Substitutions in an antibody Fv against glutaredoxin

The target is glutaredoxin from Enterobacterales: MQIFDKIKKQINNNHVILYMKGNPKNPQCGFSDRTVKIILFYKIKFTYIDVLKNPDIRKYLPKYANWPTFPQLWVNKELIGGYDILYTLHNNGQLKNILNFKNII

The starting antibody Fv is: VH: QVQLQQSGPELVRPGVSVKISCKGSGHDLTRSHIHWVRQSHVKSLEWIGVIYPRFGLANYNQRFKGKATMTVDKSSSTAYLELARLTSEDSAIYYCSRRLPEGEYYTAYWGQGTTLTVSS VL: DIMLTQSPLSLPVSLGDQASISCRSSQGLTDIFGDTILEWYLQKPGQSPKLLIYKASDRASGVPDRFSGSGSGTDFILKISRVEAEDLGVYYCFQMFRMPYTFGGGTKLEIK

Folding the sequences together gives this model.
């Protein structure tokens, strides 16, 4: 399937990729806004996809990931989670290790 | 509608272990973190810990380290709380709770509770 | 550990009264986004706790607007503008700012 191959390629080719509503400069929902701000705290290189401008991804990524909501943070080909999980990992000091800081900007 | 079904009440002798289950009805537990909380007559609500099923991380309240072990069986969508070396002080109602990220709102769901009685 | 101290322990009311419940934290609960990570729960007899308020002031889904939360820093208040019979039970504040997460001791709202 062409859309699942596109999603797989995005995740495989980008060590840290964030699927969000809006973009980092103009987030379009509160969870996307908060999530990107957490990621920006670590000053790492990451890719984003605005699912409002990519309706095929918005429709099919939830099925591909078995994860129904946005944002979705993917690191090293694995789904880490959305805002709630990232916030807790950040607050507890565990998110730094998950992001694999070898790729610091 | 109701997301979490817990195993039934337990009456046990001191010194044994018990394993309480919390099954997600119609939904995959790996989509959220799972909290365990207990409520006793002597102490009010106490947070035991949280487990993140997708990547197997758990954080325990220090008071329950060595007492409690949290696990998840992804295939059955069931979370477990194992309590070791039980004493009468462990008699309480034990709850599982999960939160789902849903758009702009948090939703918090609680199981019905599992009553544990440790006889003296 | 962060301690939450609720007052009063018991709050007798008549139906239709306004009620106010206090929660004091041993330290501030404000995160890097300026949100206060404090929740309020109601537990009715024989039931699990039910979320009323999160972020100190935001009502959870389905919670009537007669419930309001306020406060910042270390002092927080849950207000019920007109008490109804379904509001009776024990109210708990709960912080998720720093592990271990902790509850207040509870405030019983009961008929006078």

In the starting model, the light chain meets target helices at R34, K37 and I38 and at Y87, N91 and N92. The heavy chain covers the target's N66 to P68 loop, strand residues L79 and I80, and helical I85, T88, L89 and I98. Every structure and binding effect here is computed, not measured. Numbering runs sequentially along each chain, and the template is the best design so far.

1. Q: So if I introduce light-chain F33->L and I37->M, does predicted binding go down? A: Yes, it drops. Both sit in CDR-L1, where F33 rests against target R34, K37 and I38, and I37 only grazes target Y87. The variant cannot be placed reliably on the target. Losing the broad aromatic face is a plausible cause, but the two substitutions cannot be separated.

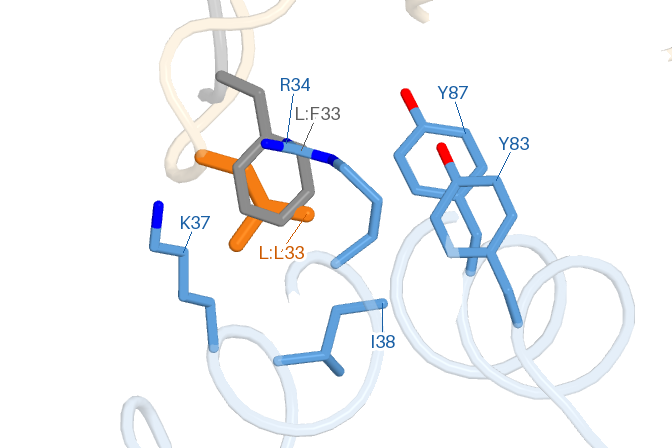
Light-chain F33->L is shown with the old side chain gray, the new one orange, and target R34, K37, I38, Y83 and Y87 blue. Only one of the repeated predictions is pictured each time, with dashes for its possible hydrogen bonds; only those that persist from model to model count as bonds in the text.

2. Q: Would heavy-chain T30->Y help or hurt the modelled interaction? A: Hurt. This CDR-H1 threonine just brushes target W67, and with tyrosine no dependable complex emerges. The large ring may fit the loop poorly, though so faint a contact does not explain the loss.

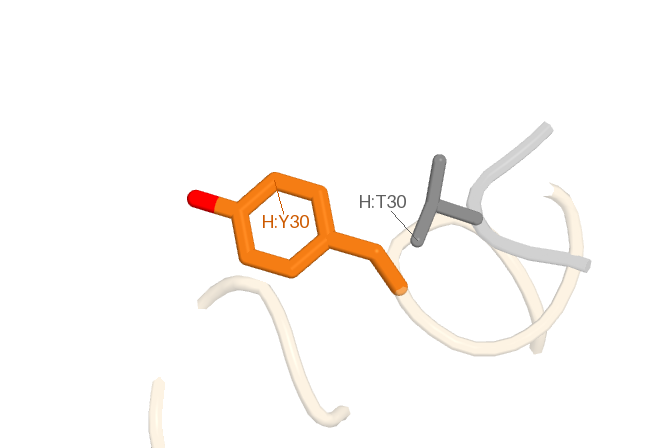
Heavy-chain T30->Y is shown, with no target residue near enough to draw.

3. Q: Would you tell me whether the light-chain F33->S variant is predicted to bind more tightly or more loosely than the template? A: More loosely, unfortunately. Phenylalanine can cover target I38 and the hydrocarbon stems of R34 and K37. Small, polar serine probably cannot, and the binding arrangement becomes uncertain. This time the loss belongs to position 33 alone.

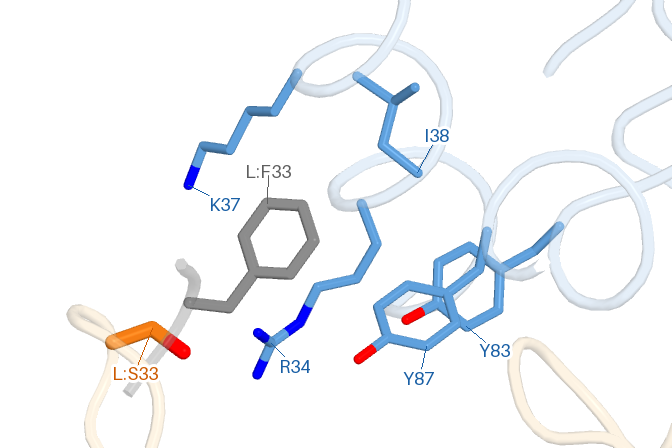
Light-chain F33->S is overlaid on the earlier pose beside target R34, K37, I38, Y83 and Y87.

4. Q: How does predicted affinity change with heavy-chain Y106->M and light-chain D35->Q? A: It falls. Heavy-chain Y106, in CDR-H3, hardly reaches target D84, while light-chain D35, in CDR-L1, forms a salt bridge with target R34. Neutral glutamine cannot supply that charge pairing. This may be the cost, but the variant has no trustworthy geometry and either substitution could contribute.

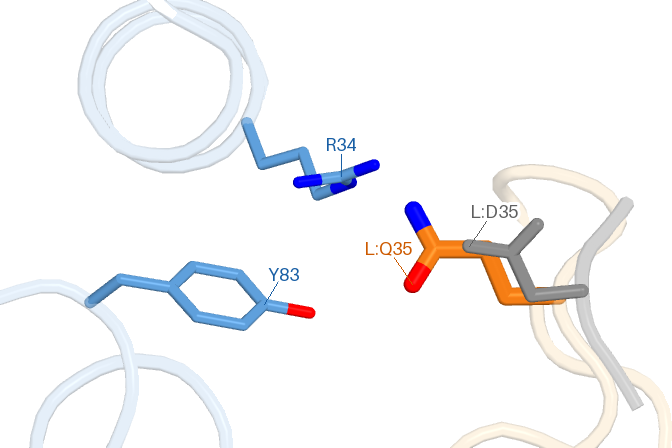
Light-chain D35->Q is shown with target R34 and Y83.

5. Q: Were the binder to carry heavy-chain T30->E, how would it fare relative to the template? A: Likely worse, by prediction. Threonine's glancing contact with target W67 gives way to an unsettled complex. Since both an acid and an aromatic lose here, the short, branched threonine may matter mainly for the shape of CDR-H1.

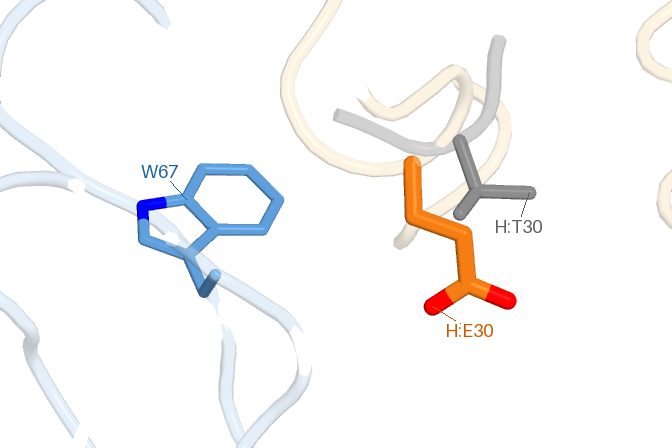
Heavy-chain T30->E is overlaid on the earlier pose near target W67.

6. Q: Compare the light-chain D31->W variant with the template: which is expected to bind more tightly? A: The template. This CDR-L1 aspartate lies against target Y87 and hydrogen-bonds to it. Tryptophan is much bulkier and has no side-chain oxygen to accept such a bond, which may be why the variant finds no convincing placement.

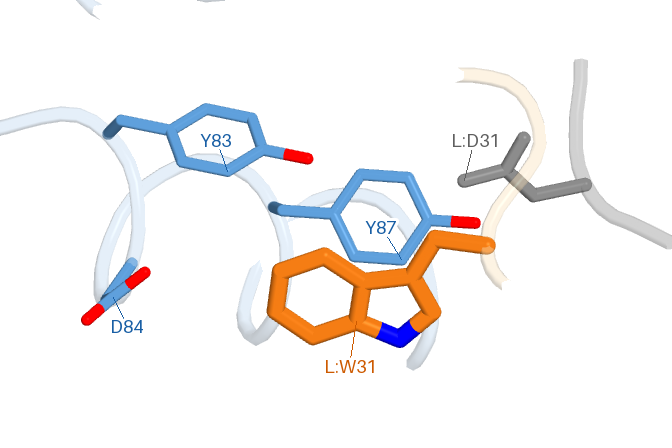
Light-chain D31->W is shown with target Y83, D84 and Y87.

7. Q: So if I introduce light-chain R98->H, does predicted binding go down? A: Yes, it drops. The arginine, in CDR-L3, only skims target N91, and the histidine variant's contacts are too uncertain to read. Histidine is shorter and mostly neutral, but the contacts do not reveal why that matters.

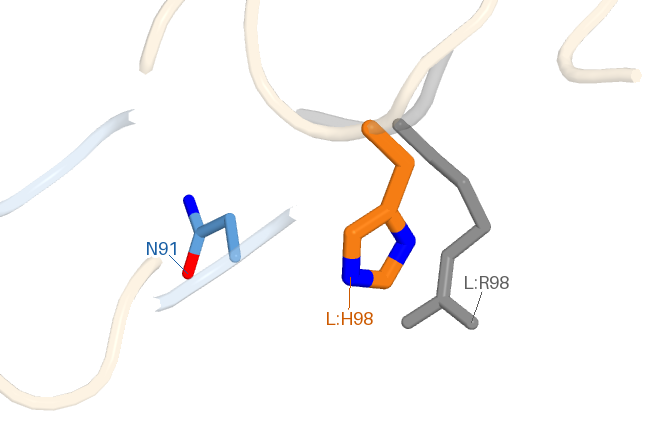
Light-chain R98->H is shown beside target N91.

8. Q: Would heavy-chain G103->D with light-chain M99->R help or hurt the computed interaction? A: Hurt. The CDR-H3 glycine grazes target F31, and the CDR-L3 methionine leans on target N92. Both positions gain a charge, and no clear binding mode remains. Aspartate might restrict the loop, or arginine might be costly to bury; the pair does not tell us which.

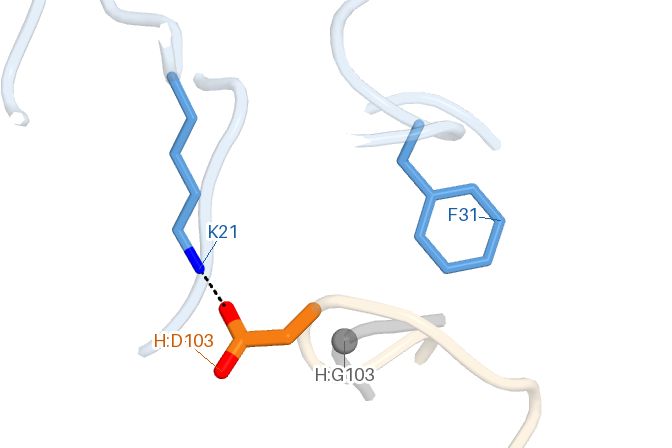
Heavy-chain G103->D is shown with target K21 and F31.

9. Q: Can you tell me whether the light-chain D35->G variant is predicted to bind more tightly or more loosely than the template? A: Far more loosely. Glycine removes the carboxylate that pairs with target R34, and the complex loses its definition. Light-chain K55, in CDR-L2, also lies near that arginine, so the aspartate may ease repulsion between the positive charges. Glycine could loosen the loop as well.

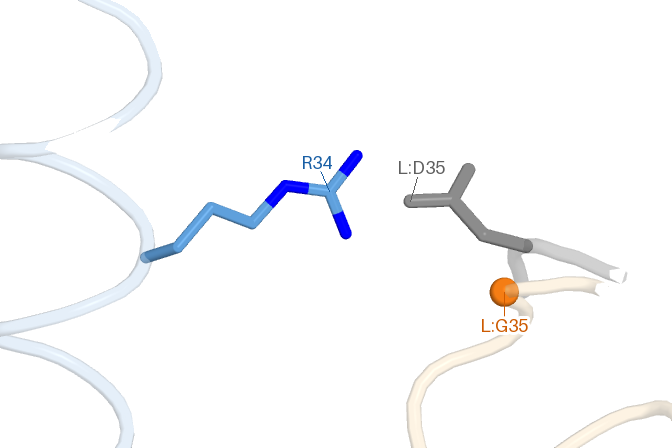
Light-chain D35->G is overlaid on the earlier pose beside target R34.

10. Q: What happens to predicted affinity with light-chain D35->N and R98->T? A: It falls steeply. Asparagine keeps roughly the shape of D35 but cannot form its salt bridge to target R34, while R98 has only a marginal contact with target N91 to lose. The variant has no reliable placement. Charge again looks important, although the threonine may share the blame.

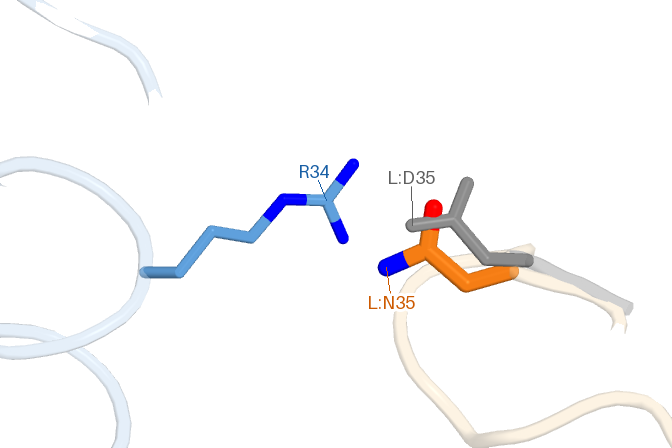
Light-chain D35->N is overlaid on the earlier pose next to target R34.

11. Q: Were the binder to carry heavy-chain Y52->N, how would it fare relative to the template? A: Likely better, by prediction, and this design replaces the starting one as template. In CDR-H2, tyrosine rests on target T88, whereas asparagine merely brushes I85 and L89. Heavy-chain F55 trades target I85 and L89 for I105, and heavy-chain Y106 gains a hydrogen bond to the backbone of target D84. The benefit may come from this wider rearrangement.

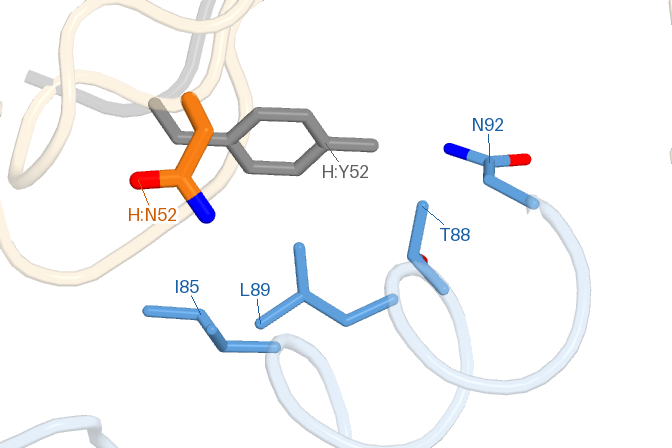
Heavy-chain Y52->N is shown with target I85, T88, L89 and N92.

12. Q: Compare the light-chain F33->D variant with the template: which is expected to bind more tightly? A: The template, by a wide margin. Its phenylalanine now covers target Y87 as well as R34, K37 and I38. An acid might seem suited to the basic residues, yet it yields no credible complex. This patch apparently rewards nonpolar surface over an opposite charge.

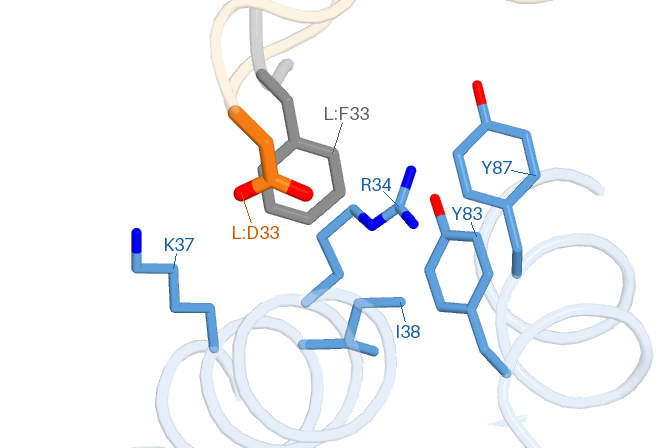
Light-chain F33->D is shown among target R34, K37, I38, Y83 and Y87.

13. Q: So if I introduce heavy-chain R31->N, does predicted binding go down? A: No, it goes up, and the substitution is carried forward. The CDR-H1 arginine lies across target W67 and P68, while asparagine keeps only W67. The contacts alone do not explain the gain; perhaps a short, neutral side chain costs less to hold against this loop.

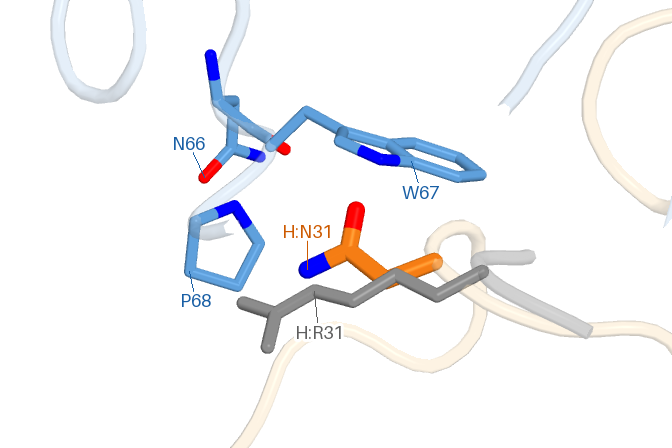
Heavy-chain R31->N is shown with target N66, W67 and P68.

14. Q: Would light-chain D31->F help or hurt the modelled interaction? A: Hurt, and badly. Phenylalanine touches target I38, Y87 and H90 but gives up aspartate's hydrogen bond to Y87. Light-chain I37 and M96 gain contacts with target Y87, as does heavy-chain N59 with target N92. However, light-chain F33 leaves target Y87, and heavy-chain Y106 loses its packing and hydrogen bond with target D84. The added contacts seem a poor exchange for those polar bonds.

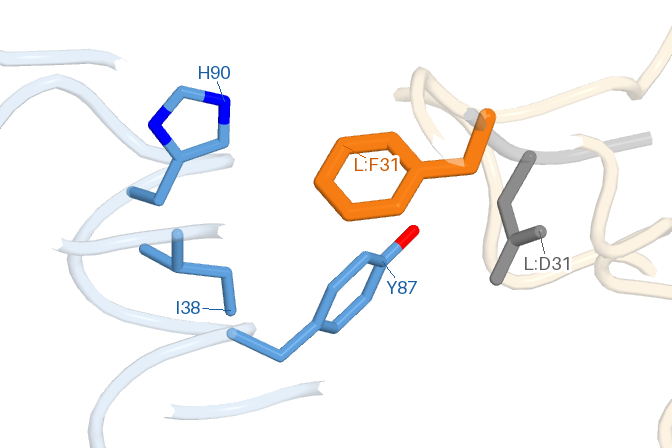
Light-chain D31->F is shown with target I38, Y87 and H90.

15. Q: Would you tell me whether the heavy-chain H33->F variant is predicted to bind more tightly or more loosely than the template? A: More loosely, so histidine stays. Either ring at this CDR-H1 position sits against target I85 and T88, so phenylalanine reaches nothing new. Meanwhile heavy-chain L57, in CDR-H2, loses contact with target Q94, which may account for the decline.

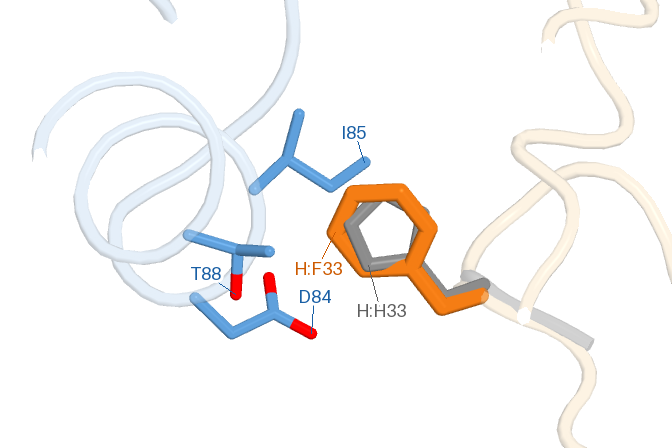
Heavy-chain H33->F is shown with target D84, I85 and T88.

16. Q: How does predicted affinity change with heavy-chain N52->Y and light-chain F97->L? A: It rises, and both enter the template. Where asparagine just reaches target I85, the restored tyrosine settles against I85, T88 and L89. Heavy-chain F55 regains target I85 and L89, and heavy-chain H33 swaps target T88 for D84. In CDR-L3, phenylalanine by now only grazes target N91, and leucine grazes Y87 and N91. Fuller hydrophobic packing may help, but neither substitution earns sole credit, especially as design 11 favors asparagine in another background.

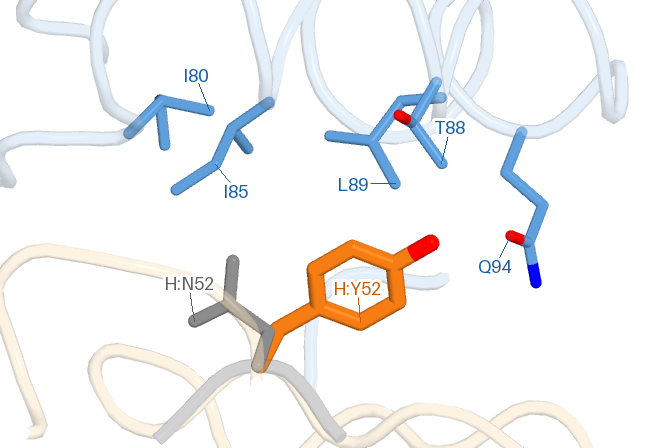
Heavy-chain N52->Y is shown with target I80, I85, T88, L89 and Q94.

17. Q: Were the binder to carry heavy-chain E104->A and Y106->G, how would it fare relative to the template? A: Likely worse, by prediction. In CDR-H3, E104 skims target G30 and F31, while Y106 lies on target F31 and D84 and hydrogen-bonds to the D84 backbone. Neither replacement keeps a consistent contact. The binder shifts, bringing light-chain I32 onto target F41 and H90 but breaking the hydrogen bond between heavy-chain D28 and target N66. Losing the tyrosine is the likelier cause, though it is not tested alone.

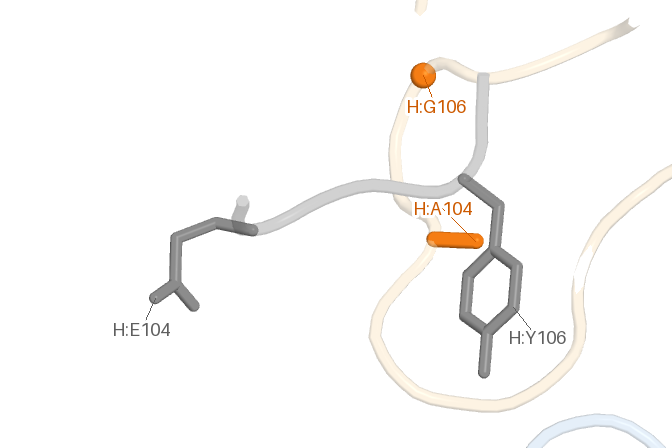
Heavy-chain Y106->G and E104->A are shown with the old binder laid onto the new pose and no target residue near enough to draw.

18. Q: Compare the heavy-chain H33->F variant with the present template: which is expected to bind more tightly? A: The variant, which becomes the template. Histidine touches target D84 and I85, whereas phenylalanine covers I85, T88 and L89, a largely nonpolar surface suited to its ring. Heavy-chain Y52 and F55 give up target L89, and F55 also leaves I85. New hydrogen bonds join heavy-chain Y52 to the target I80 backbone and heavy-chain Y106 to target D84. The same substitution loses in design 15, so its value appears to depend on heavy-chain Y52, light-chain L97 or both.

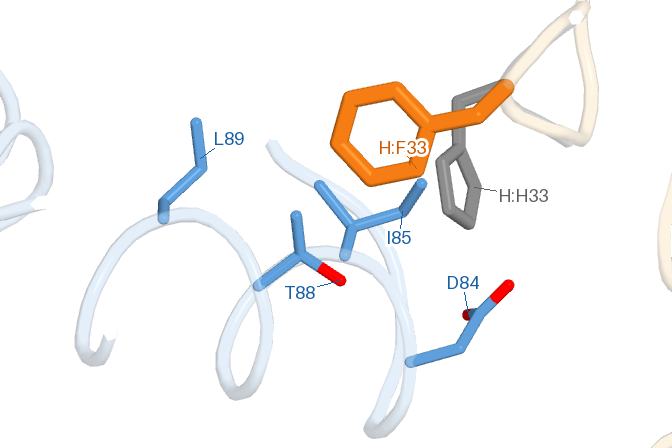
Heavy-chain H33->F is shown with target D84, I85, T88 and L89.

The best design overall is design 18: VH: QVQLQQSGPELVRPGVSVKISCKGSGHDLTNSFIHWVRQSHVKSLEWIGVIYPRFGLANYNQRFKGKATMTVDKSSSTAYLELARLTSEDSAIYYCSRRLPEGEYYTAYWGQGTTLTVSS VL: DIMLTQSPLSLPVSLGDQASISCRSSQGLTDIFGDTILEWYLQKPGQSPKLLIYKASDRASGVPDRFSGSGSGTDFILKISRVEAEDLGVYYCFQMLRMPYTFGGGTKLEIK

It differs from the start by heavy-chain R31->N and H33->F and light-chain F97->L, with heavy-chain position 52 back at tyrosine. It is predicted to bind far better than the start, and its interface is modelled with confidence.

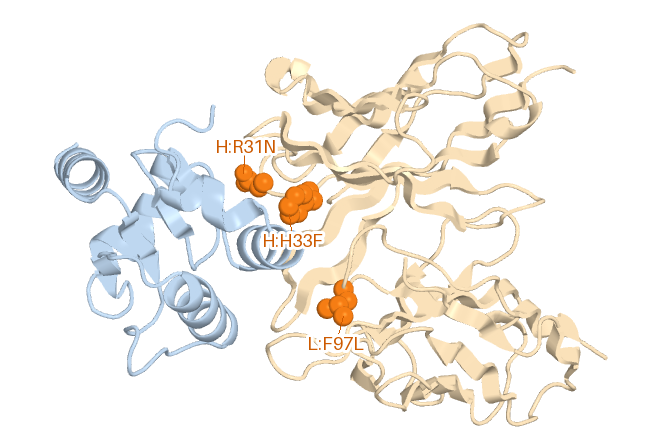
The whole final complex is shown with the target pale blue, the binder pale orange and the side chains that differ from the start as orange spheres.

So what does this target want from a binder? On the light chain, the predictions favor an aromatic F33 across target R34, K37 and I38, an acidic D35 paired with target R34, and a small hydrogen-bonding D31 at target Y87. They disfavor small polar or acidic residues at 33, loss of the charge at 35, and large rings at 31, even when a ring adds contacts.

On the heavy chain, they favor a compact, neutral N31, which in the final model rests on target W67 and joins heavy-chain D28 and R54 in hydrogen-bonding to target N66. They favor aromatic F33, Y52 and F55 over the hydrophobic patch around target I80, I85, L89 and I98, although heavy-chain F33 helps only in the background containing heavy-chain Y52 and light-chain L97. They also favor keeping heavy-chain Y106, which offers both a ring and a hydroxyl near target F31 and D84. Finally, they caution against treating light contact as freedom to substitute: every design that alters heavy-chain T30 or light-chain R98 is predicted to bind less well.